The starting design is an 85-residue minibinder that lays two helices against a DUF6968 domain-containing protein from Hyphomicrobiales. All structures and binding effects here are computed from models, not measured.

Target (possibly one domain of the protein): MIMLTHTLFLNRPEGEIRIEIRIHKPAPKDGCWACAFEIDWPEETKTMSGAGVDALQALVVSLQMIGVQIYTSSYHHDGALRAYEGQEGYGFPVSRNVRDMLIGVDKIYL

Starting binder: SNIILRLFFAYAENVKLGAEALPDSFFSISIKEYGKIVEPAVKDPDVSLEEVEEGIEELLEELEDVLSPKNRKALEELLEKVRKR

Predicted complex (target, then binder):
């Protein structure tokens, strides 16, 4: 069950591409909680899950995993990716070991 | 080049966060997701296999007291896949 969607925009010479991120409602799984997500990268959809002791932790872990996937992508590295008009940053937190990569609003507020 | 270690430490942090109170399935899920990151990365010519190996070994050490035999074996199998490259 999709709980949230978020859109990134990828600039290319031929035009702008929309990249959808889908975050599913955290659900019980094998005695813990899992929060699935998809990222519709142009070459393939990335599908993964964050695990947690409860629904909140699974969600937070998944948001951090999404943030890490974005910041470590070639799309971010190439400077072609944005979430917001006129601002840097994507709106996702990252795990502690990736915080040095944060830019813009992500660095300020997350 | 150090991206796998960054993702690995992110997963280790989350796994360790629940280690004292969680069922074995928490680790099973987390190790499976970690494998999805590591396995394709070892086919990337720009990725240092030594760094990947060291990262998995460090995780095994850090989680020594909390991993079941099943989950320890799962991580060790991933380490062996890296070593075969």
């Amino acid at each position: 069950m999709i709980m949230l969607t978020h859109t990134l925009f990828l600039n290319r010479p031929e035009g702008e591409i929309r990249i959808e991120i889908r975050i599913h409602k955290p659900a019980p799984k094998d005695g813990c909680w899992a929060c699935a997500f998809e990222i519709d990268w142009p070459e393939e959809t990335k599908t993964m899950s964050g695990a947690g002791v409860d629904a909140l932790q699974a969600l937070v872990v998944s948001l951090q995993m999404i943030g890490v996937q974005i910041y470590t992508s070639s799309y971010h590295h190439d400077g072609a990716l944005r979430a917001y008009e006129g601002q840097e940053g994507y709106g996702f937190p990252v795990s502690r070991n990736v915080r040095d990569m944060l830019i813009g609003v992500d660095k300020i507020y997350l | 080049s150090n991206i796998i270690l960054r993702l690995f430490f992110a997963y280790a942090e989350n796994v360790k966060l629940g280690a004292e109170a969680l069922p074995d399935s928490f680790f099973s899920i987390s190790i499976k997701e970690y494998g999805k990151i590591v396995e394709p990365a070892v086919k990337d010519p720009d990725v240092s296999l030594e760094e990947v190996e060291e990262g998995i070994e460090e995780l095994l050490e850090e989680l020594e007291d909390v991993l079941s035999p099943k989950n320890r074996k799962a991580l060790e199998e991933l380490l062996e896949k890296v070593r075969k490259r």

On binder helix 1, Ile3 rests on target Thr72, Arg6 pairs with target Asp100, and Tyr11 lies against target Met48 and Met65. After a loop, binder helix 2 follows the target strand from Met48 to Gly52.

## Trial 1: A10G

Q: Binder Ala10, in helix 1, grazes target Ser95 and Asn97. Does A10G affect binding?

A: It doesn't appear to in the prediction, so the starting design stays. Glycine brushes the same residues plus target Val98, suggesting that the methyl group adds little here.

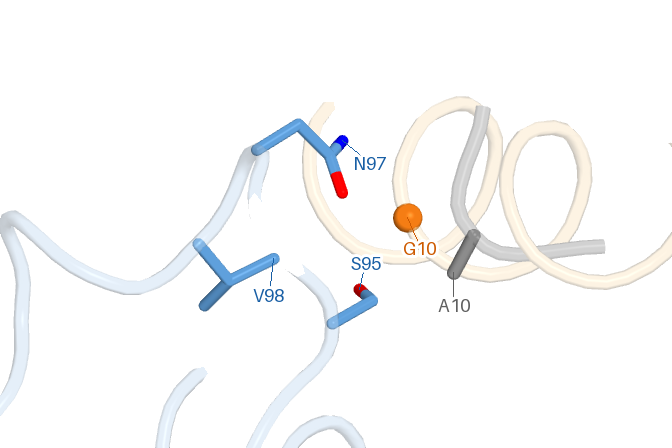
A10G by target Ser95, Asn97 and Val98, with the old side chain gray, the new orange and target residues blue. Dashes in these pictures mark polar contacts in a single prediction; the text follows the consensus of the predictions, so the two can differ.

## Trial 2: L22G

Q: Binder Leu22, in the loop, leans on target Val53. Does L22G weaken the interaction?

A: No, the predicted interaction tightens greatly, and L22G is kept. Gly22 has no steady target contact, but binder Tyr11 gains contact with target Val68 and a hydrogen bond to the target's Met65 backbone. Binder Ser25 gains one to the target's Lys29 backbone. A more flexible loop may let both helices settle.

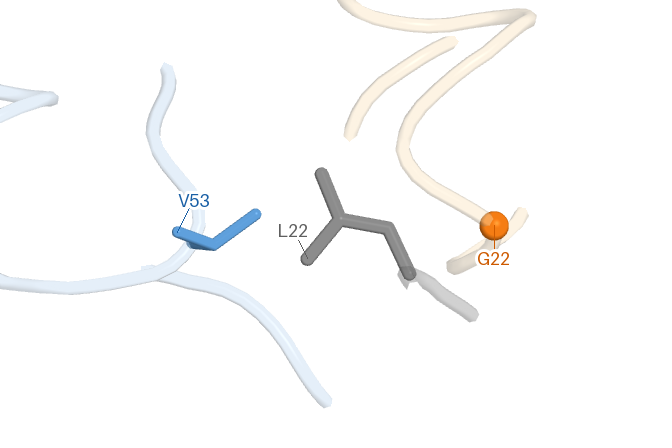
L22G beside target Val53.

## Trial 3: A21G

Q: Binder Ala21, also in the loop, just reaches target Val53. Could A21G cost some grip?

A: Yes, the modelled grip loosens sharply. The light contact remains, but binder Ser25 loses its bond to target Lys29. Two consecutive glycines may leave the loop too slack.

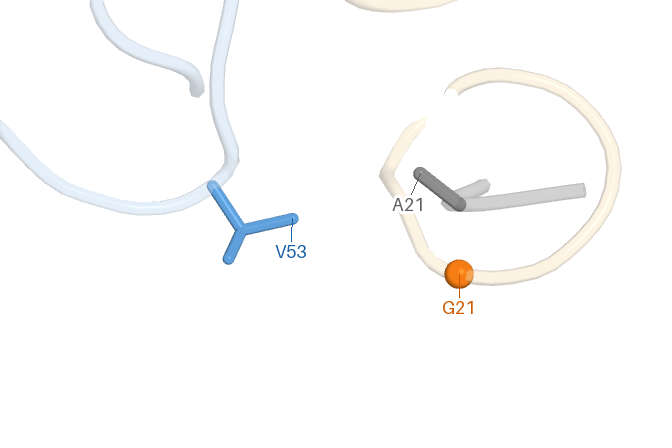
A21G beside target Val53.

## Trial 4: L7F/F26D

Q: Binder Leu7, in helix 1, touches target Val68 and Thr72. Binder Phe26, in helix 2, covers target Cys32, Ala51, Gly52 and Val53. Is L7F/F26D favourable or unfavourable?

A: Strongly unfavourable in the prediction, with no reliable binding mode. Aspartate on a nonpolar patch is a plausible cause, but the two mutations cannot be separated.

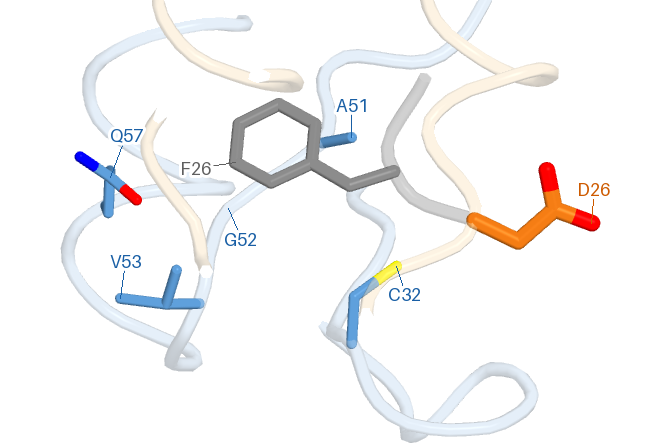
F26D, laid onto the earlier design's pose, near target Cys32, Ala51, Gly52 and Val53.

## Trial 5: E13D/A21M

Q: Binder Glu13, in helix 1, forms a salt bridge with target Arg96, and binder Ala21 skims target Val53. If I order E13D/A21M, should I expect better or worse binding than the best design so far?

A: Much worse is expected, and the binder's placement becomes uncertain. Aspartate may be too short for the bridge, or methionine may crowd the loop.

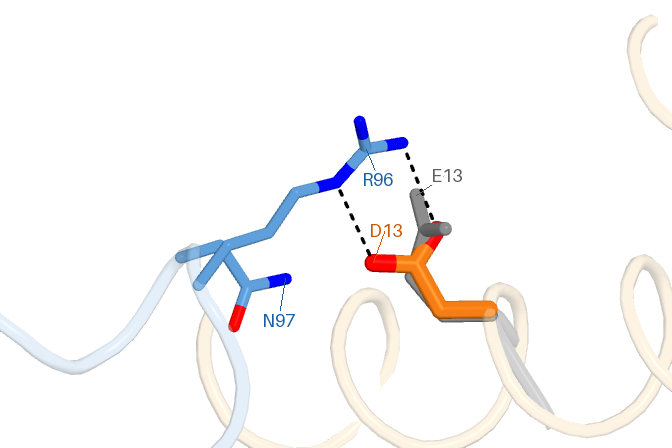
E13D near target Arg96 and Asn97.

## Trial 6: F26I

Q: Binder Phe26 lies over target Cys32 and Ala51 to Val53. What is the predicted effect of F26I?

A: Negative. Isoleucine reaches the same residues, but binder Ser25 loses its bond to target Lys29. A branched side chain probably fits this surface less well than a flat ring.

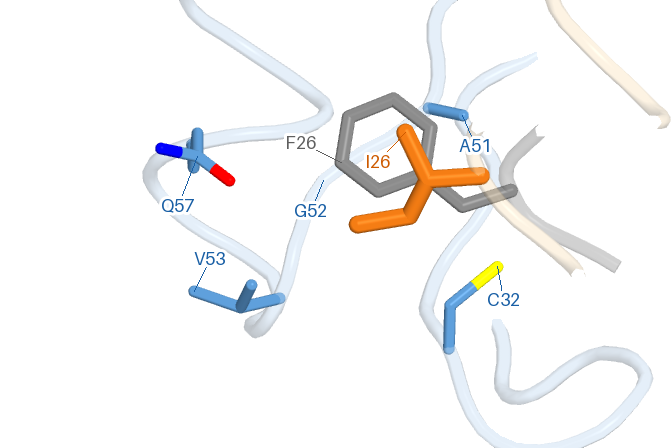
F26I against target Cys32, Ala51, Gly52 and Val53.

## Trial 7: S25W

Q: Binder Ser25, in helix 2, hydrogen-bonds to the backbone of target Lys29 and Asp30. Tell me whether S25W affects binding.

A: It seems to: predicted binding weakens greatly, and no convincing complex emerges. Tryptophan probably cannot fit where the small hydroxyl meets the backbone.

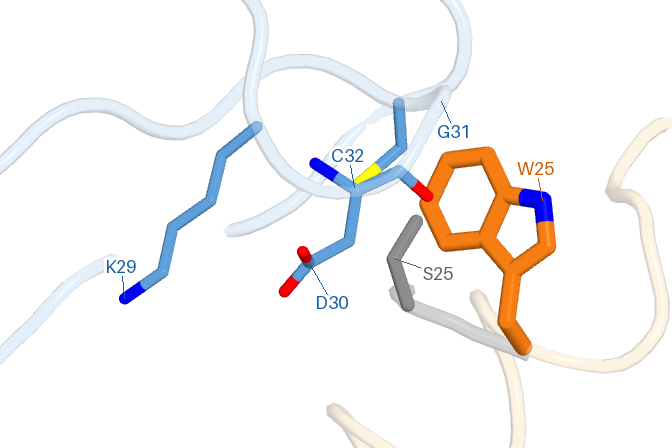
S25W by target Lys29 to Cys32.

## Trial 8: E33K

Q: Binder Glu33, in helix 2, touches target Met48 and Met65 and hydrogen-bonds to the target's Ser49 backbone. Does E33K weaken the interaction?

A: Yes, severely in the model, which cannot place the binder with confidence. Glutamate can accept a hydrogen bond from a backbone amide and charged lysine cannot, which may explain the loss.

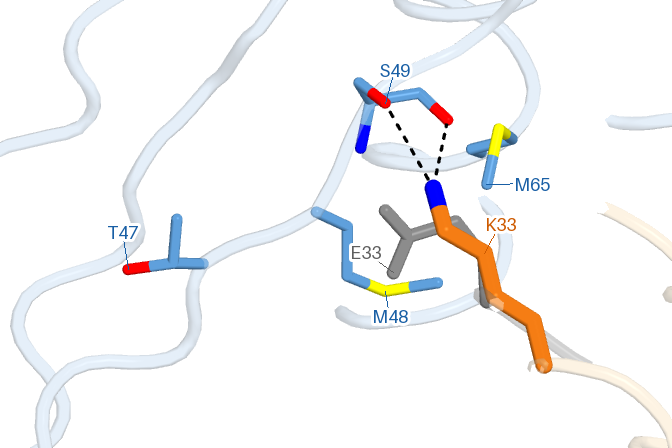
E33K near target Met48, Ser49 and Met65.

## Trial 9: Y11Q

Q: Binder Tyr11 nestles against target Met48, Met65 and Val68, hydrogen-bonding to the target's Gln69 and Met65 backbone. Could Y11Q cost some grip?

A: Yes, the predicted grip loosens drastically, leaving no dependable arrangement. Glutamine can form hydrogen bonds, but presumably cannot replace a ring among these greasy side chains.

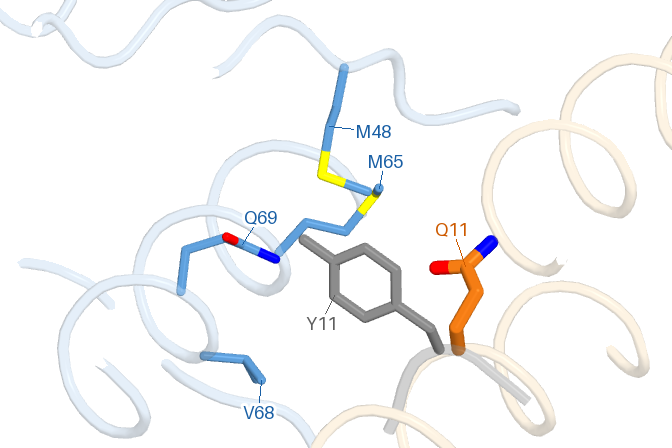
Y11Q among target Met48, Met65, Val68 and Gln69.

## Trial 10: A10Y

Q: In the best design so far, binder Ala10 sits against target Val68. State whether A10Y is favourable or unfavourable.

A: Highly unfavourable, as computed, and the docking is unresolved. Since glycine is tolerated in the starting design, the likely problem is too little room for a ring.

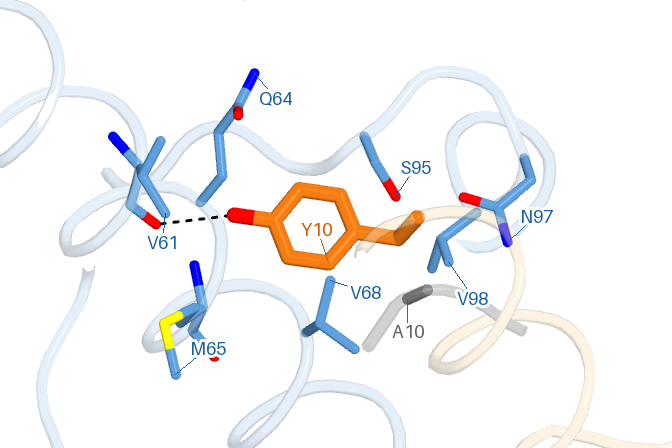
A10Y near target Met65, Val68 and Ser95.

## Trial 11: A10Q/F26R

Q: Binder Ala10 meets target Val68, and binder Phe26 covers the patch around target Ala51. Is A10Q/F26R worth ordering over the best design so far?

A: No, predicted binding drops steeply, without a trustworthy complex. Both mutations bring long polar side chains to nonpolar surfaces, so either could be responsible.

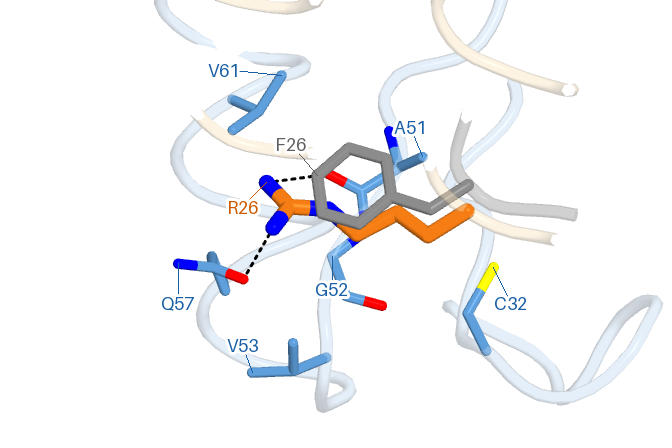
F26R near target Cys32, Ala51, Val53 and Gln57.

## Trial 12: F26Q

Q: Binder Phe26 spreads across target Cys32 and Ala51 to Val53. What is the effect of F26Q?

A: Negative, and strongly so in the prediction. Glutamine hydrogen-bonds to the target's Gln57 and Val53 backbone, but the binder shifts. Its Ser25 loses the bond to target Lys29, and its Glu33 leaves target Met65. The new bonds apparently cannot make up for the ring's fit.

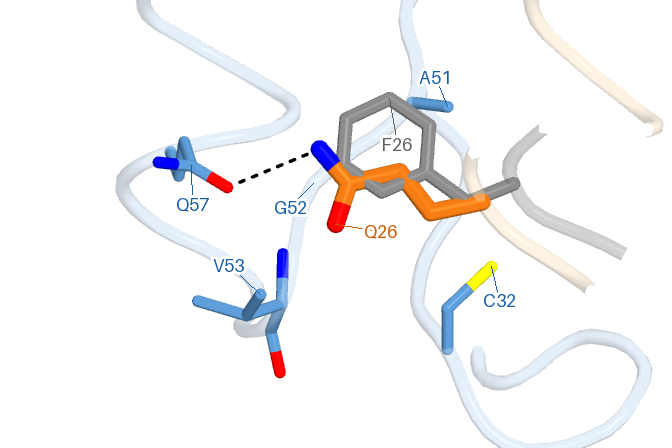
F26Q near target Ala51, Val53 and Gln57.

## Trial 13: R6Y/F9Y

Q: In binder helix 1, Arg6 bonds to the target's Asp100 and Asn97 backbone, while binder Phe9 brushes target Asn97. Does R6Y/F9Y affect binding?

A: It seems to: computed binding is far weaker, with no clear placement. Losing arginine's salt bridge is a likely reason, though neither mutation is tested alone.

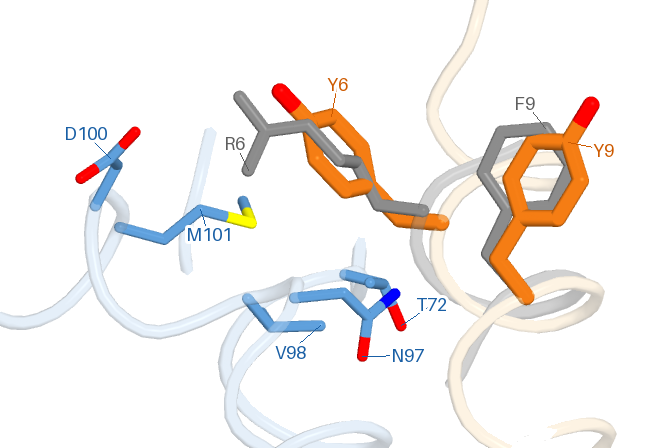
R6Y/F9Y near target Asn97, Asp100 and Met101.

## Trial 14: P40E

Q: Binder Pro40, in helix 2, makes no lasting contact with the target. Does P40E weaken the interaction?

A: No, the predicted interaction tightens, and P40E joins L22G in the best design so far. Glu40 forms a salt bridge with target Lys46. That pairing probably helps, and removing proline may also steady the helix.

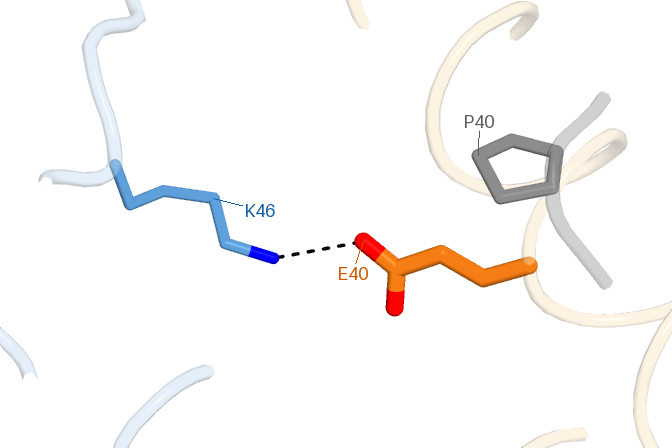
P40E beside target Lys46.

## Trial 15: E13H/E33Y

Q: Binder Glu13 now only grazes target Arg96, while binder Glu33 holds target Met48, Ser49 and Met65. Could E13H/E33Y cost some grip?

A: Yes, the modelled grip is far looser, and the binder finds no settled position. Losing Glu33's backbone bond would fit the E33K result, but histidine may contribute too.

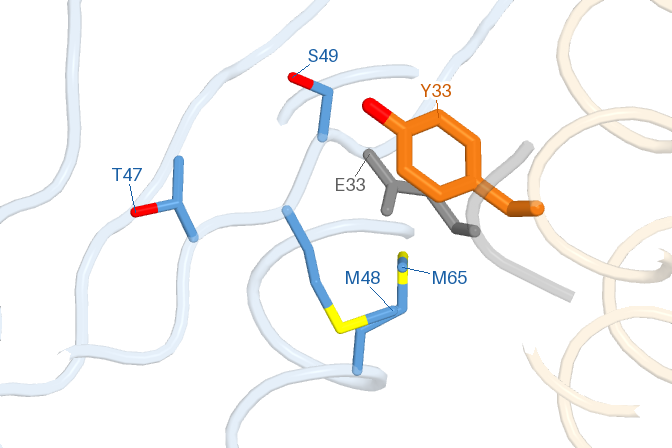
E33Y near target Met48, Ser49 and Met65.

## Trial 16: S25W

Q: With P40E in place, binder Ser25 still bonds to the backbone of target Lys29 and Asp30. Is S25W favourable or unfavourable here?

A: Very unfavourable in the prediction, again without a credible complex. A distant salt bridge apparently cannot offset the bulk and the lost hydroxyl.

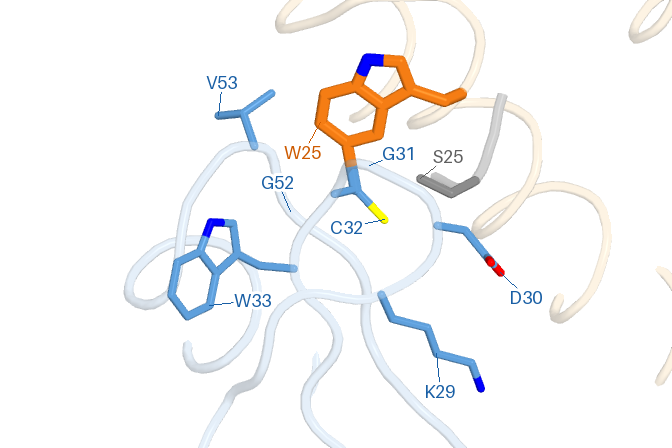
S25W by target Lys29 to Trp33, Gly52 and Val53.

## Trial 17: N14F/S30Q

Q: Binder Asn14, in helix 1, lightly contacts target Val61 and Met65. Binder Ser30, in helix 2, has no steady target partner. If I order N14F/S30Q, should it bind better or worse than the best design so far?

A: Far better, by prediction, and both mutations are kept. Phe14 packs against target Gln64, Met65, Val68 and Ser95, while Gln30 rests on target Ala51 and hydrogen-bonds to its backbone. The backbone of binder Phe9 gains a bond to target Asn97, although binder Phe26 loses target Cys32 and Val53. Burying the ring and bonding to the strand could both help, but their shares are unknown.

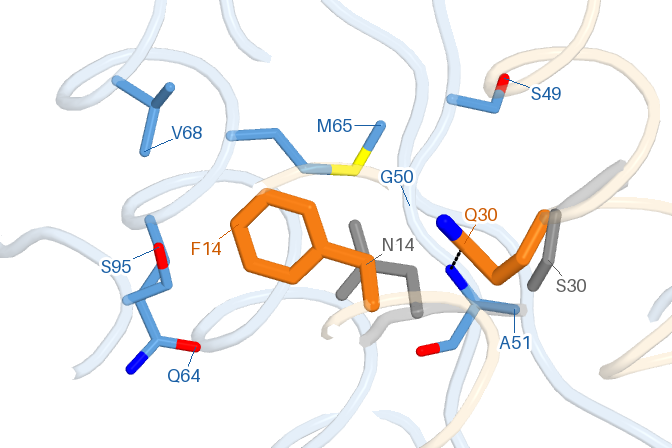
N14F/S30Q near target Ala51, Gln64, Met65, Val68 and Ser95.

## What this target wants

The best design overall is N14F/L22G/S30Q/P40E. Its interface is confidently modelled, and it is predicted to bind far better than the start.

Final binder: SNIILRLFFAYAEFVKLGAEAGPDSFFSIQIKEYGKIVEEAVKDPDVSLEEVEEGIEELLEELEDVLSPKNRKALEELLEKVRKR

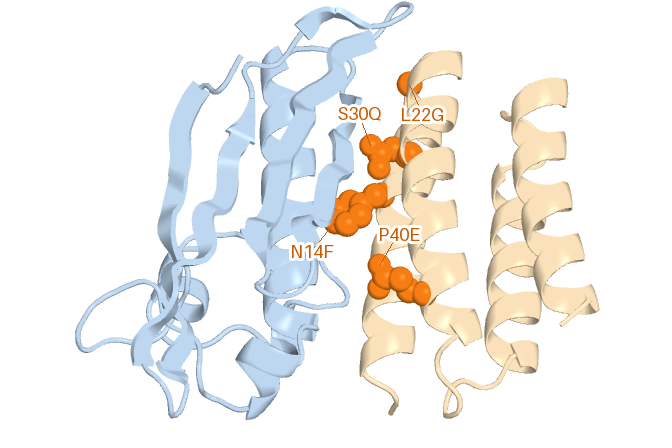
The final complex, with the target pale blue, the binder pale orange and side chains that differ from the start as orange spheres.

On binder helix 1, the predictions favour aromatic rings against target Met65 and Val68: Tyr11, and Phe14 as tested alongside Gln30. They also favour a small residue at binder position 10. Binder Arg6 and Glu13 complement target Asp100 and Arg96, though both are changed only in double mutants.

On binder helix 2, they favour the flat Phe26 ring over target Ala51 and Gly52, hydrogen bonds to the target backbone from binder Ser25, Gln30 and Glu33, and an acidic residue at 40 facing target Lys46. In the binder loop, they favour glycine at 22 with alanine kept at 21.

The predicted liabilities in the binder are bulk at 10 or 25, a polar side chain replacing the ring at 11 or 26, and a reversed charge at 33.